The target is the tellurite resistance protein TerB from Rhodocyclales.

Target sequence: MRSYPTNSPAAIARLIAMAMLADGRLDNREIDWINHHDTAAMVGVDRETLIQVLLDCCRDVITEAEQERVFLLEEARLARLADDITDRALQKVALSAMLIIAKADGTVSEGEEPLLRYLMQRWGLTLDDLAAA

Starting nanobody, numbered sequentially rather than by an antibody scheme: DVQLVESGGGLVQAGGSLRLSCAASGFTFGDGYMYWGRQAPGKGREWVSGIFQSLRGAAYASSVKGRFTISRDNAKNTLYLQMNNLKPEDTALYYCARLNVDGRGVLRVYWGQGTQVTVSS

Co-folded model of the target and the binder:
């Protein structure tokens, strides 16, 4: 997994990309979110950067998966993803964006729920904290 | 079952062009990441170019950027690789692949048997 600067737009984009991958599908709801939302205004990441980070994530996990069975949401990976975002305001923005994507079809997927739960626990954030944002 | 069938390989002189095709079946084409890889004799697999089926955007290995173009036709369930200005170093078995992630986050790669590209100097 490549390195990004802490609190950078790319680090935030990677969290979003992981949520999209963890759904088990890159289906129309995630693509609709990218195509219909101003990601620069929402998460501080322009659309081109988000797509490039998503492509890079796929390339990185493919390299792993061609050599061994890969579980995307292993704890060591989640800890590194979480530690890339230390600013509380950016943590709230990232979680809010991920929840909007997750709720686009009315349910949170089996793959997305563990990621969201892990980040809330590690960052010490609740749903009330996100509503105040 | 996921099936990927490559075609369009062959023998070509350096500086020439080829267009590879990958016919895909056995999955919903609107969900996933597809890519081209290659394997030269005596070397490991190299990722060449990748694309999402529904997003605008593609990525390329530095060795092929500016010479190769990945594209897709979603109505035909077909992935393409346009290869221009071919070099002897591009000689390899080219395969198309799909990254699948199940609902529990387990990754699986499906790939075809490949099509041979040979570039003579």
């Amino acid at each position: 997994m490549r390195s990004y600067p802490t609190n950078s737009p790319a680090a935030i984009a990677r969290l979003i990309a992981m949520a999209m991958l963890a759904d088990g599908r890159l289906d129309n709801r995630e693509i609709d979110w990218i195509n219909h939302h101003d990601t620069a205004a929402m998460v501080g990441v322009d659309r081109e950067t988000l797509i490039q980070v998503l492509l890079d994530c796929c390339r990185d996990v493919i390299t792993e998966a061609e050599q061994e069975r890969v579980f995307l949401l292993e704890e060591a990976r989640l800890a590194r993803l979480a530690d890339d975002i230390t600013d509380r305001a950016l943590q709230k923005v990232a979680l809010s964006a991920m929840l909007i994507i997750a709720k686009a079809d009315g349910t949170v997927s089996e793959g997305e729920e563990p990621l969201l739960r892990y980040l809330m626990q590690r960052w010490g954030l609740t749903l009330d904290d996100l509503a105040a944002a | 079952d996921v099936q990927l069938v490559e075609s369009g390989g062959g023998l070509v002189q350096a500086g020439g062009s080829l267009r590879l095709s990958c016919a895909a079946s056995g999955f919903t084409f609107g969900d996933g990441y597809m890519y081209w890889g290659r394997q030269a004799p005596g070397k490991g697999r190299e990722w060449v170019s990748g694309i999402f089926q529904s997003l605008r955007g593609a990525a390329y290995a530095s060795s092929v950027k500016g010479r190769f173009t990945i594209s897709r036709d979603n109505a035909k369930n077909t992935l393409y690789l346009q290869m221009n200005n071919l070099k002897p170093e591009d000689t390899a078995l080219y395969y198309c692949a799909r990254l699948n992630v199940d609902g529990r986050g387990v990754l699986r790669v499906y790939w075809g048997q490949g099509t041979q590209v040979t570039v003579s100097s």

All structures and binding effects here are computed, and only experiments could confirm them.

## A59L

Q: In the starting binder, A59 of CDR2 rests against target L55. How would you describe the impact of A59L on binding?

A: Strongly negative, by prediction. The mutant cannot be placed on the target with confidence, so no new contacts can be described. Leucine may be too large for the space against the target helix. The starting sequence remains the working design.

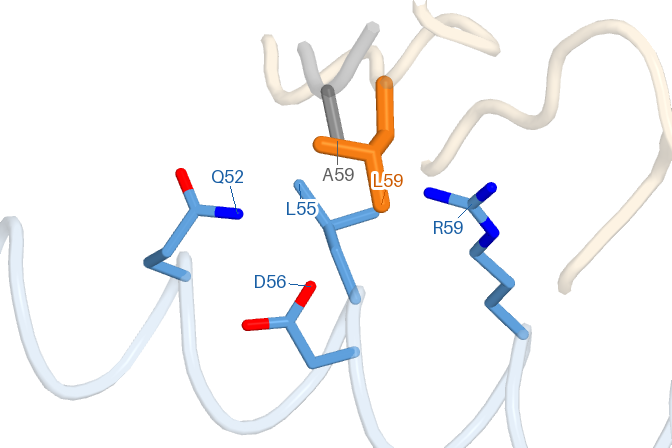
A59L is shown near target Q52, L55, D56 and R59, with the old side chain gray, the new one orange and target residues blue. Here and below, any dashes link polar atoms that lie close in one sampled model; the discussion ignores those that don't recur across predictions.

## G57K

Q: Binder G57, also in CDR2, only grazes target I51 and L55. How would you rate G57K as a modification?

A: Neutral for predicted binding. The lysine lies against both residues, and the binder's own L55 meets target I51, but the added contact brings no clear benefit. The mutation is not kept.

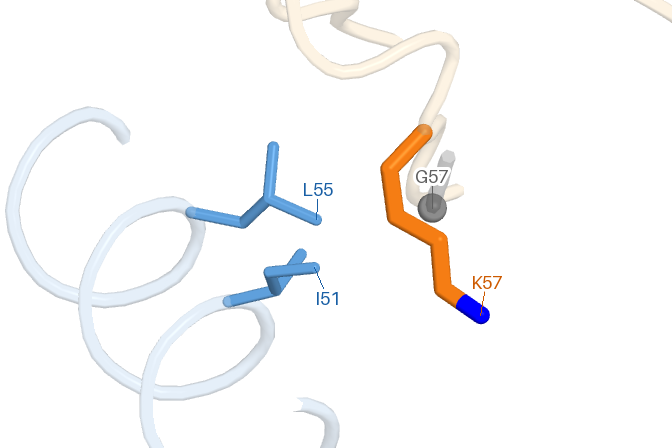
G57K is shown beside target I51 and L55.

## G57A

Q: Alanine can replace the same glycine, at the edge of target I51 and L55. Does G57A leave the binder binding better or worse than the working design?

A: Better, according to the prediction. Alanine still only brushes those residues, and binder W111 loses its contact with target E66, so the contacts do not explain the gain. G57A enters the working design.

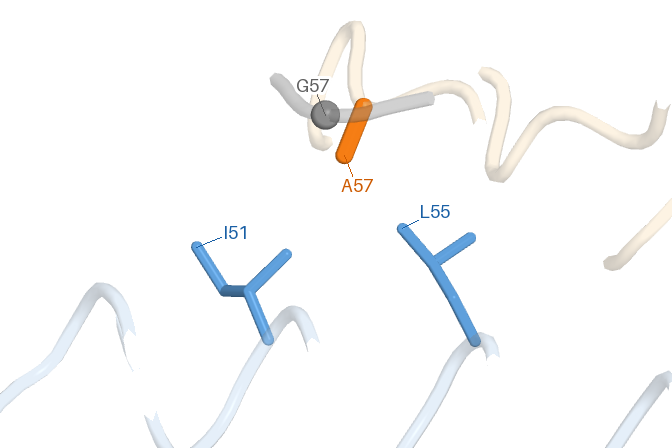
G57A is shown with target I51 and L55.

## D31E

Q: Binder D31 in CDR1 lightly touches target L26, D27 and N28. Could you let me know whether D31E is likely to hurt the interaction?

A: No, the modelled interaction stays about the same. Glutamate skims target R25 instead, and binder R45 comes away from target E66. Keeping the charge at such a loose contact probably changes little. D31 stays.

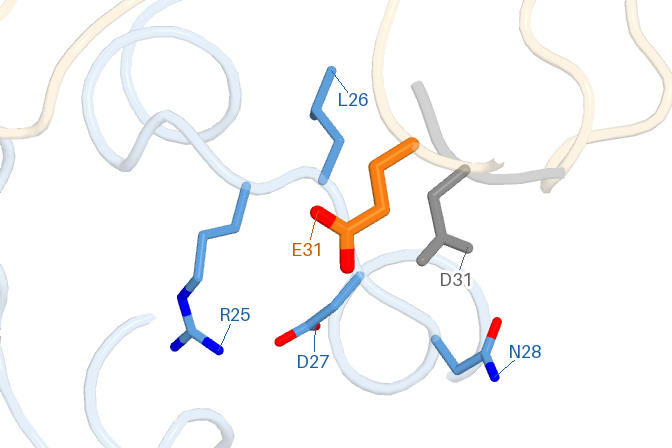
D31E is shown near target R25, L26, D27 and N28.

## L107A

Q: Binder L107 in CDR3 sits against target V61 and V70 and shares a backbone hydrogen bond with V70. Would L107A compromise the binder's hold?

A: Unlikely; the hold is predicted to tighten. Alanine keeps the backbone bond and touches target L72. Binder L99 now reaches target V61, while binder V109 meets target I62 and A65. The smaller side chain seems to let the rest of CDR3 settle against the helix. L107A is carried forward.

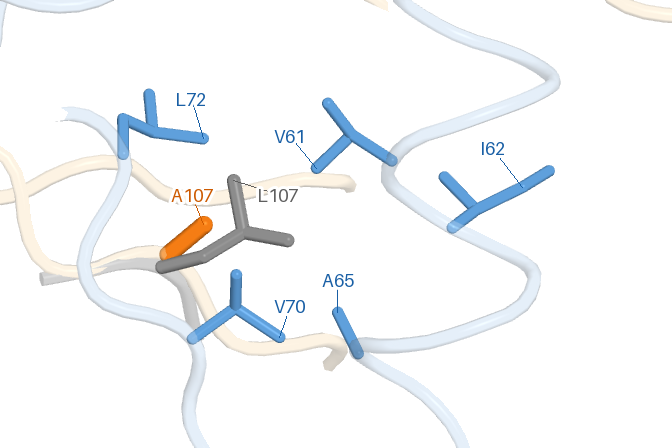
L107A is shown among target V61, I62, A65, V70 and L72.

## L55I, L99Y and R104L

Q: Binder L55 in CDR2 contacts target I31, I34 and I51. In CDR3, L99 contacts target C58, V61 and I62, and R104 grazes target F71. Is the L55I, L99Y, R104L mutant likely to gain or lose affinity?

A: It is predicted to lose a great deal. I55 shifts to target L26 and I31, Y99 keeps the same partners, and L104 makes no lasting contact. Binder F52 gains target L21, but binder V109 loses target I62 and E66. The bulky tyrosine may displace V109, although no mutation can be blamed individually. All three are dropped.

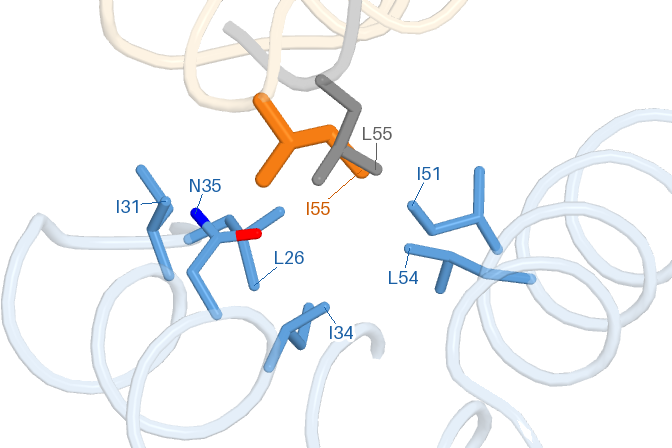
L55I is shown with target L26, I31, I34, N35, I51 and L54.

## F52I, R56G and R108Q

Q: In CDR2, F52 lies on target L54, L55 and C58, while R56 has no stable partner. In CDR3, R108 presses against target R69, another positive charge. How would you describe the combined impact of F52I, R56G and R108Q?

A: Positive, by prediction. I52 keeps target L54 and L55, G56 stays free, and Q108 both touches and hydrogen-bonds to R69. Binder G32 also gains a backbone hydrogen bond with target R25. Relief of charge repulsion or a better CDR2 fit could contribute, but this mutant cannot separate them. All three join the working design.

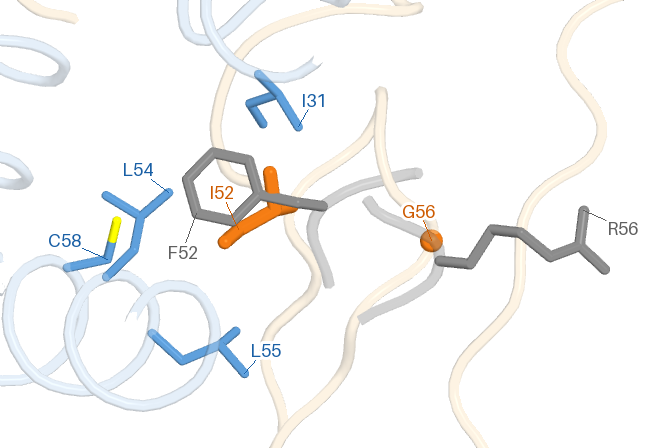
F52I and R56G are shown with target I31, L54, L55 and C58.

## G32W, S54Y and V101Q

Q: G32 in CDR1 makes that backbone bond to target R25. S54 in CDR2 hydrogen-bonds to the backbone of target L26 and touches D27 and N28. V101 in CDR3 nestles among target L21, A22, G24 and L72. How would you rate G32W, S54Y and V101Q together?

A: Harmful to predicted binding. W32 lies on target L21 and L26, and Y54 on target L26 and I31, but both hydrogen bonds vanish. Q101 retains only L21 and G24. Binder L55 trades target I51 for I34, binder D31 leaves target D27, and Q108 loses its bond to target R69. The added bulk may spoil a close fit around the target's G24 to D27 loop. None is kept.

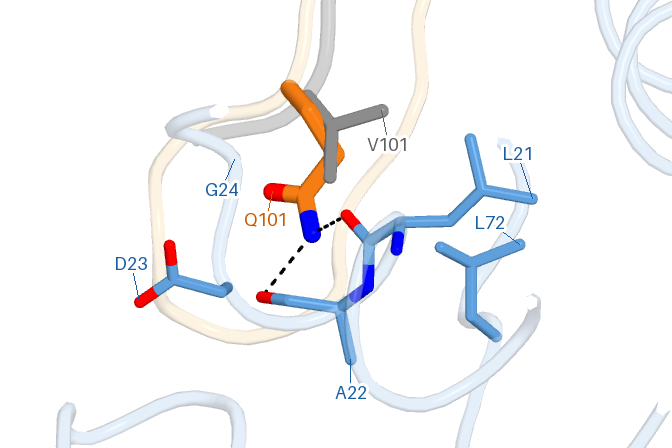
V101Q is shown with target L21, A22, D23, G24 and L72.

## A57T

Q: Binder A57 makes only slight contact with target I51 and L55. Does A57T leave binding better or worse than in the working design?

A: Neither; predicted binding looks about equal. Threonine sits more fully on I51, while a salt bridge between binder R104 and target E110 is lost. As with lysine, more contact here yields no evident gain. A57 stays.

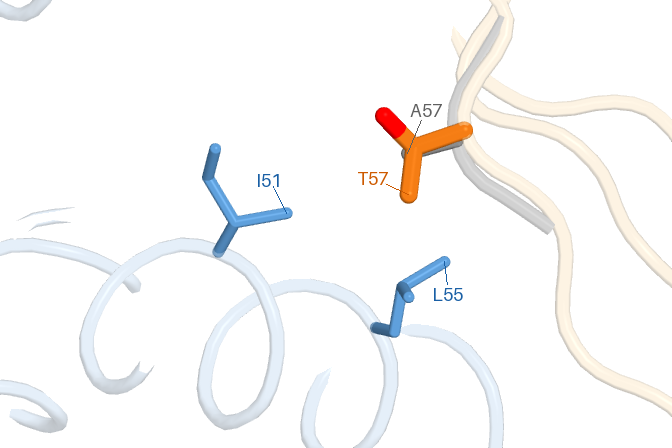
A57T is shown beside target I51 and L55.

## R104H

Q: Binder R104 in CDR3 leans on target E110 and forms that salt bridge. Could you tell me whether R104H is likely to hurt the interaction?

A: No, it is expected to stay much the same. Histidine hydrogen-bonds to E110, which suggests that either a polar contact suffices or the bridge contributes little. The working design keeps R104.

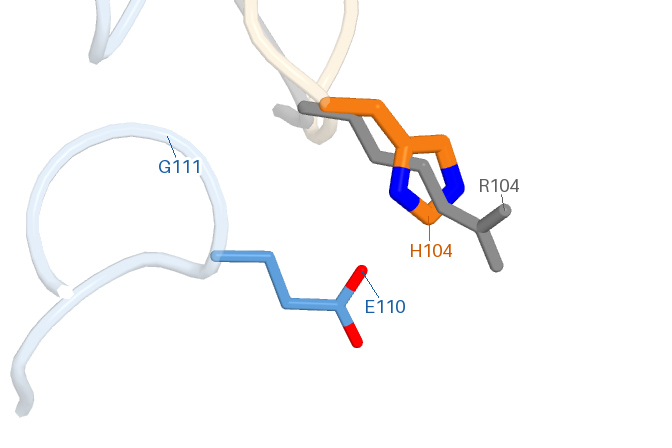
R104H is shown near target E110 and G111.

## Y35F, I52L and Q108L

Q: Y35 in CDR1 touches target I62 and hydrogen-bonds to E66. Binder I52 rests on target L54 and L55, and binder Q108 bonds to target R69. Would Y35F, I52L and Q108L compromise the hold?

A: Unlikely; the modelled hold is about unchanged. Each new side chain keeps its packing partners, though both hydrogen bonds go. Target E66 gains a salt bridge with binder R45 and a bond from binder W111 to its backbone, and binder L99 reaches target C58. These contacts may offset the losses. The mutant is not adopted.

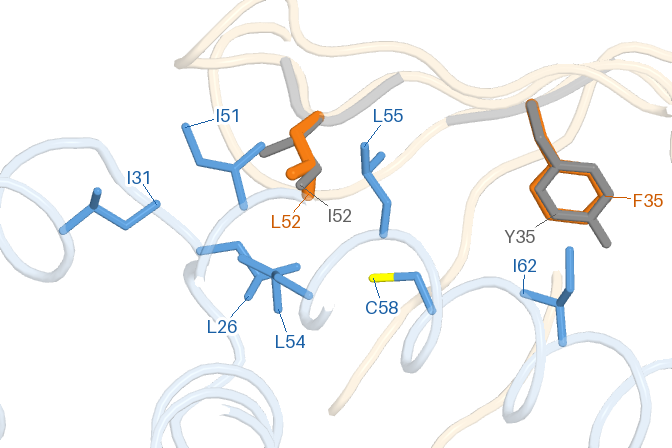
I52L and Y35F are shown with target L26, I31, I51, L54, L55, C58 and I62.

## D31T, A58T and Q108R

Q: Binder D31 now touches target D27, A58 in CDR2 skims target L55, and Q108 bonds to target R69. Is the D31T, A58T, Q108R mutant likely to gain or lose affinity?

A: Likely neither; predicted affinity holds. T31 brushes target R25, T58 remains marginal, and R108 again brings like charges together at R69. Binder A57 gains target L55, binder L55 leaves target I51, and the R104 salt bridge goes. Arginine returns without a net penalty, which cautions against crediting R108Q alone for the earlier gain. The working design is unchanged.

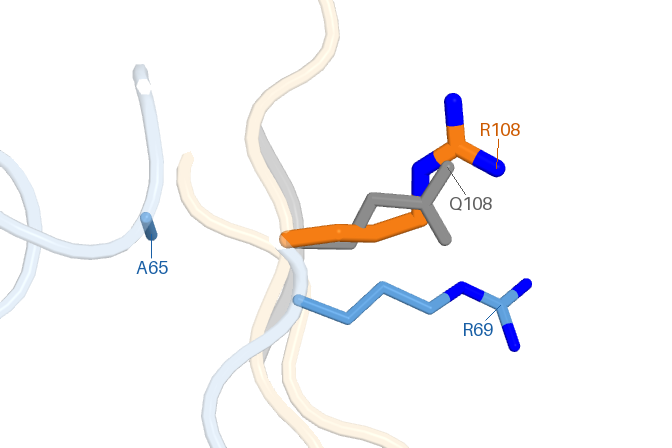
Q108R is shown beside target A65 and R69.

## G105F

Q: G105 in CDR3 shares a backbone hydrogen bond with target L72. How would you describe the impact of G105F?

A: Negligible, by prediction. Phenylalanine keeps the bond and spreads over target F71, L73, E110, G111 and P114. However, binder G103 loses its backbone bond to target G111, and R104 loses its salt bridge, so gains and losses may cancel. G105 stays.

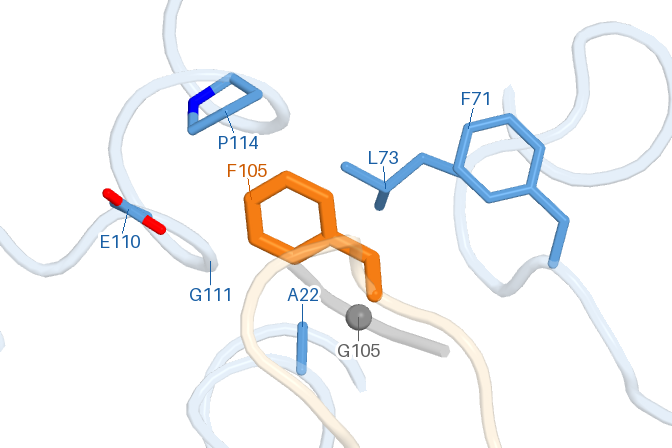
G105F is shown with target A22, F71, L73, E110, G111 and P114.

## Y33L

Q: Y33 in CDR1 lies against target C58 and I62. How would you rate Y33L?

A: Harmful, in the model. Leucine touches the same two residues, but binder V109 loses target I62 and the R104 salt bridge disappears. Several neutral mutants also lose that bridge, so a likelier explanation is that the broad aromatic ring fills this part of the interface better. Y33 is retained.

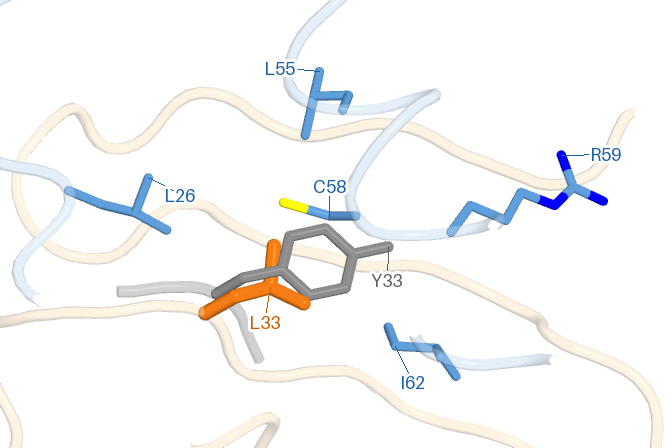
Y33L is shown with target L26, L55, C58, R59 and I62.

## Y35I, D102Y and V106W

Q: Binder Y35 contacts target I62 and bonds to E66. In CDR3, D102 grazes target A22, D23 and G24, and V106 rests on target R69. Do Y35I, D102Y and V106W leave binding better or worse?

A: Neither; computed binding is about equal. I35 keeps I62 without the E66 bond, Y102 hydrogen-bonds to R69, and W106 covers target R69, V70 and F71. Binder Y33 gains target R59 and binder R45 gains E66. Meanwhile binder W47 leaves I62, and R104 and Q108 lose their polar links. The exchange appears roughly even, and none is kept.

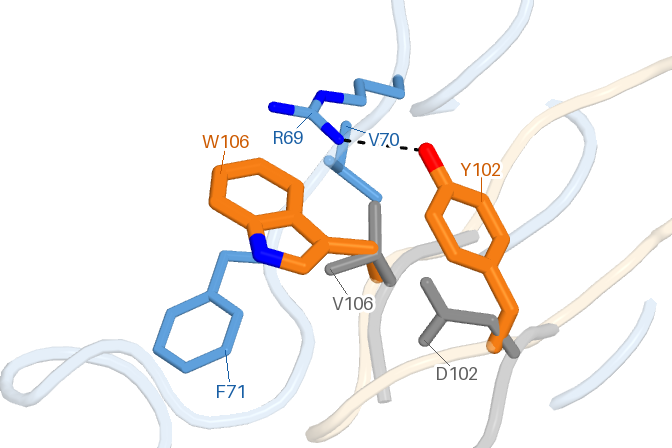
V106W and D102Y are shown with target R69, V70 and F71.

## V101I

Q: Binder V101 sits among target L21, A22, G24 and L72. Could you let me know whether V101I is likely to hurt the interaction?

A: No, the predicted interaction stays about the same. Isoleucine keeps all those partners except A22, and the R104 salt bridge is again absent. The site seems to accept one extra carbon without rewarding it. V101 stays.

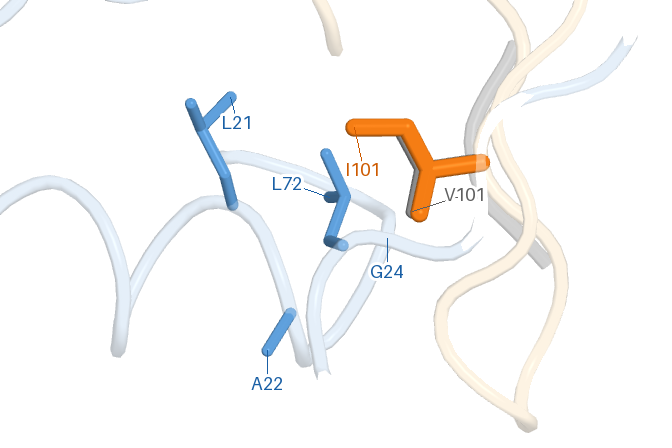
V101I is shown among target L21, A22, G24 and L72.

## The resulting design

The best design overall carries F52I, R56G, G57A, L107A and R108Q. It is predicted to bind far better than the start, and its interface is modelled with confidence.

Final sequence: DVQLVESGGGLVQAGGSLRLSCAASGFTFGDGYMYWGRQAPGKGREWVSGIIQSLGAAAYASSVKGRFTISRDNAKNTLYLQMNNLKPEDTALYYCARLNVDGRGVAQVYWGQGTQVTVSS

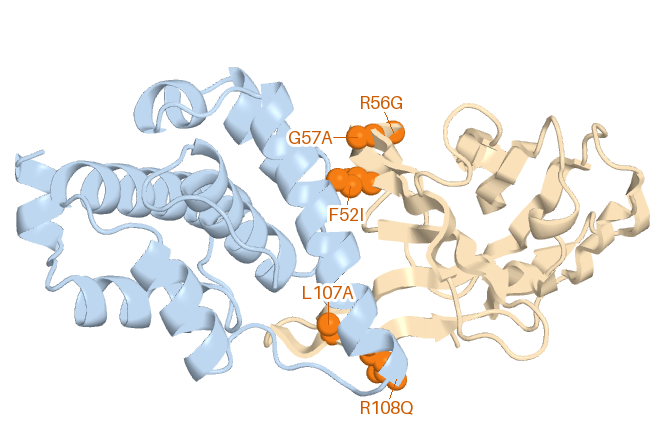
The whole complex is shown with the target pale blue, the binder pale orange and side chains that differ from the start as orange spheres.

## What does this target want from a binder?

The predictions favor close hydrophobic packing along the target helix from I51 to E66, supplied by binder Y33, Y35, W47, I52, L55, A59, L99, V109 and W111. They prefer tyrosine over leucine at binder position 33, alanine over leucine at 59 and 107, and alanine or threonine at 57. Isoleucine and leucine both appear acceptable at 52, as do valine and isoleucine at 101.

On the target's loops, the favored design makes hydrogen bonds to the backbone: binder G32 to R25, S54 to L26, G103 to G111, G105 to L72 and A107 to V70. Side-chain bonds from binder positions 35, 104 and 108 look more replaceable.

Above all, the predictions argue against leucine at binder position 59. They also disfavor the combination of L55I, L99Y and R104L and that of G32W, S54Y and V101Q, though the individual effects are unresolved. Large aromatics appear tolerated at binder positions 102, 105 and 106, but extra contact alone does not reliably improve predicted binding.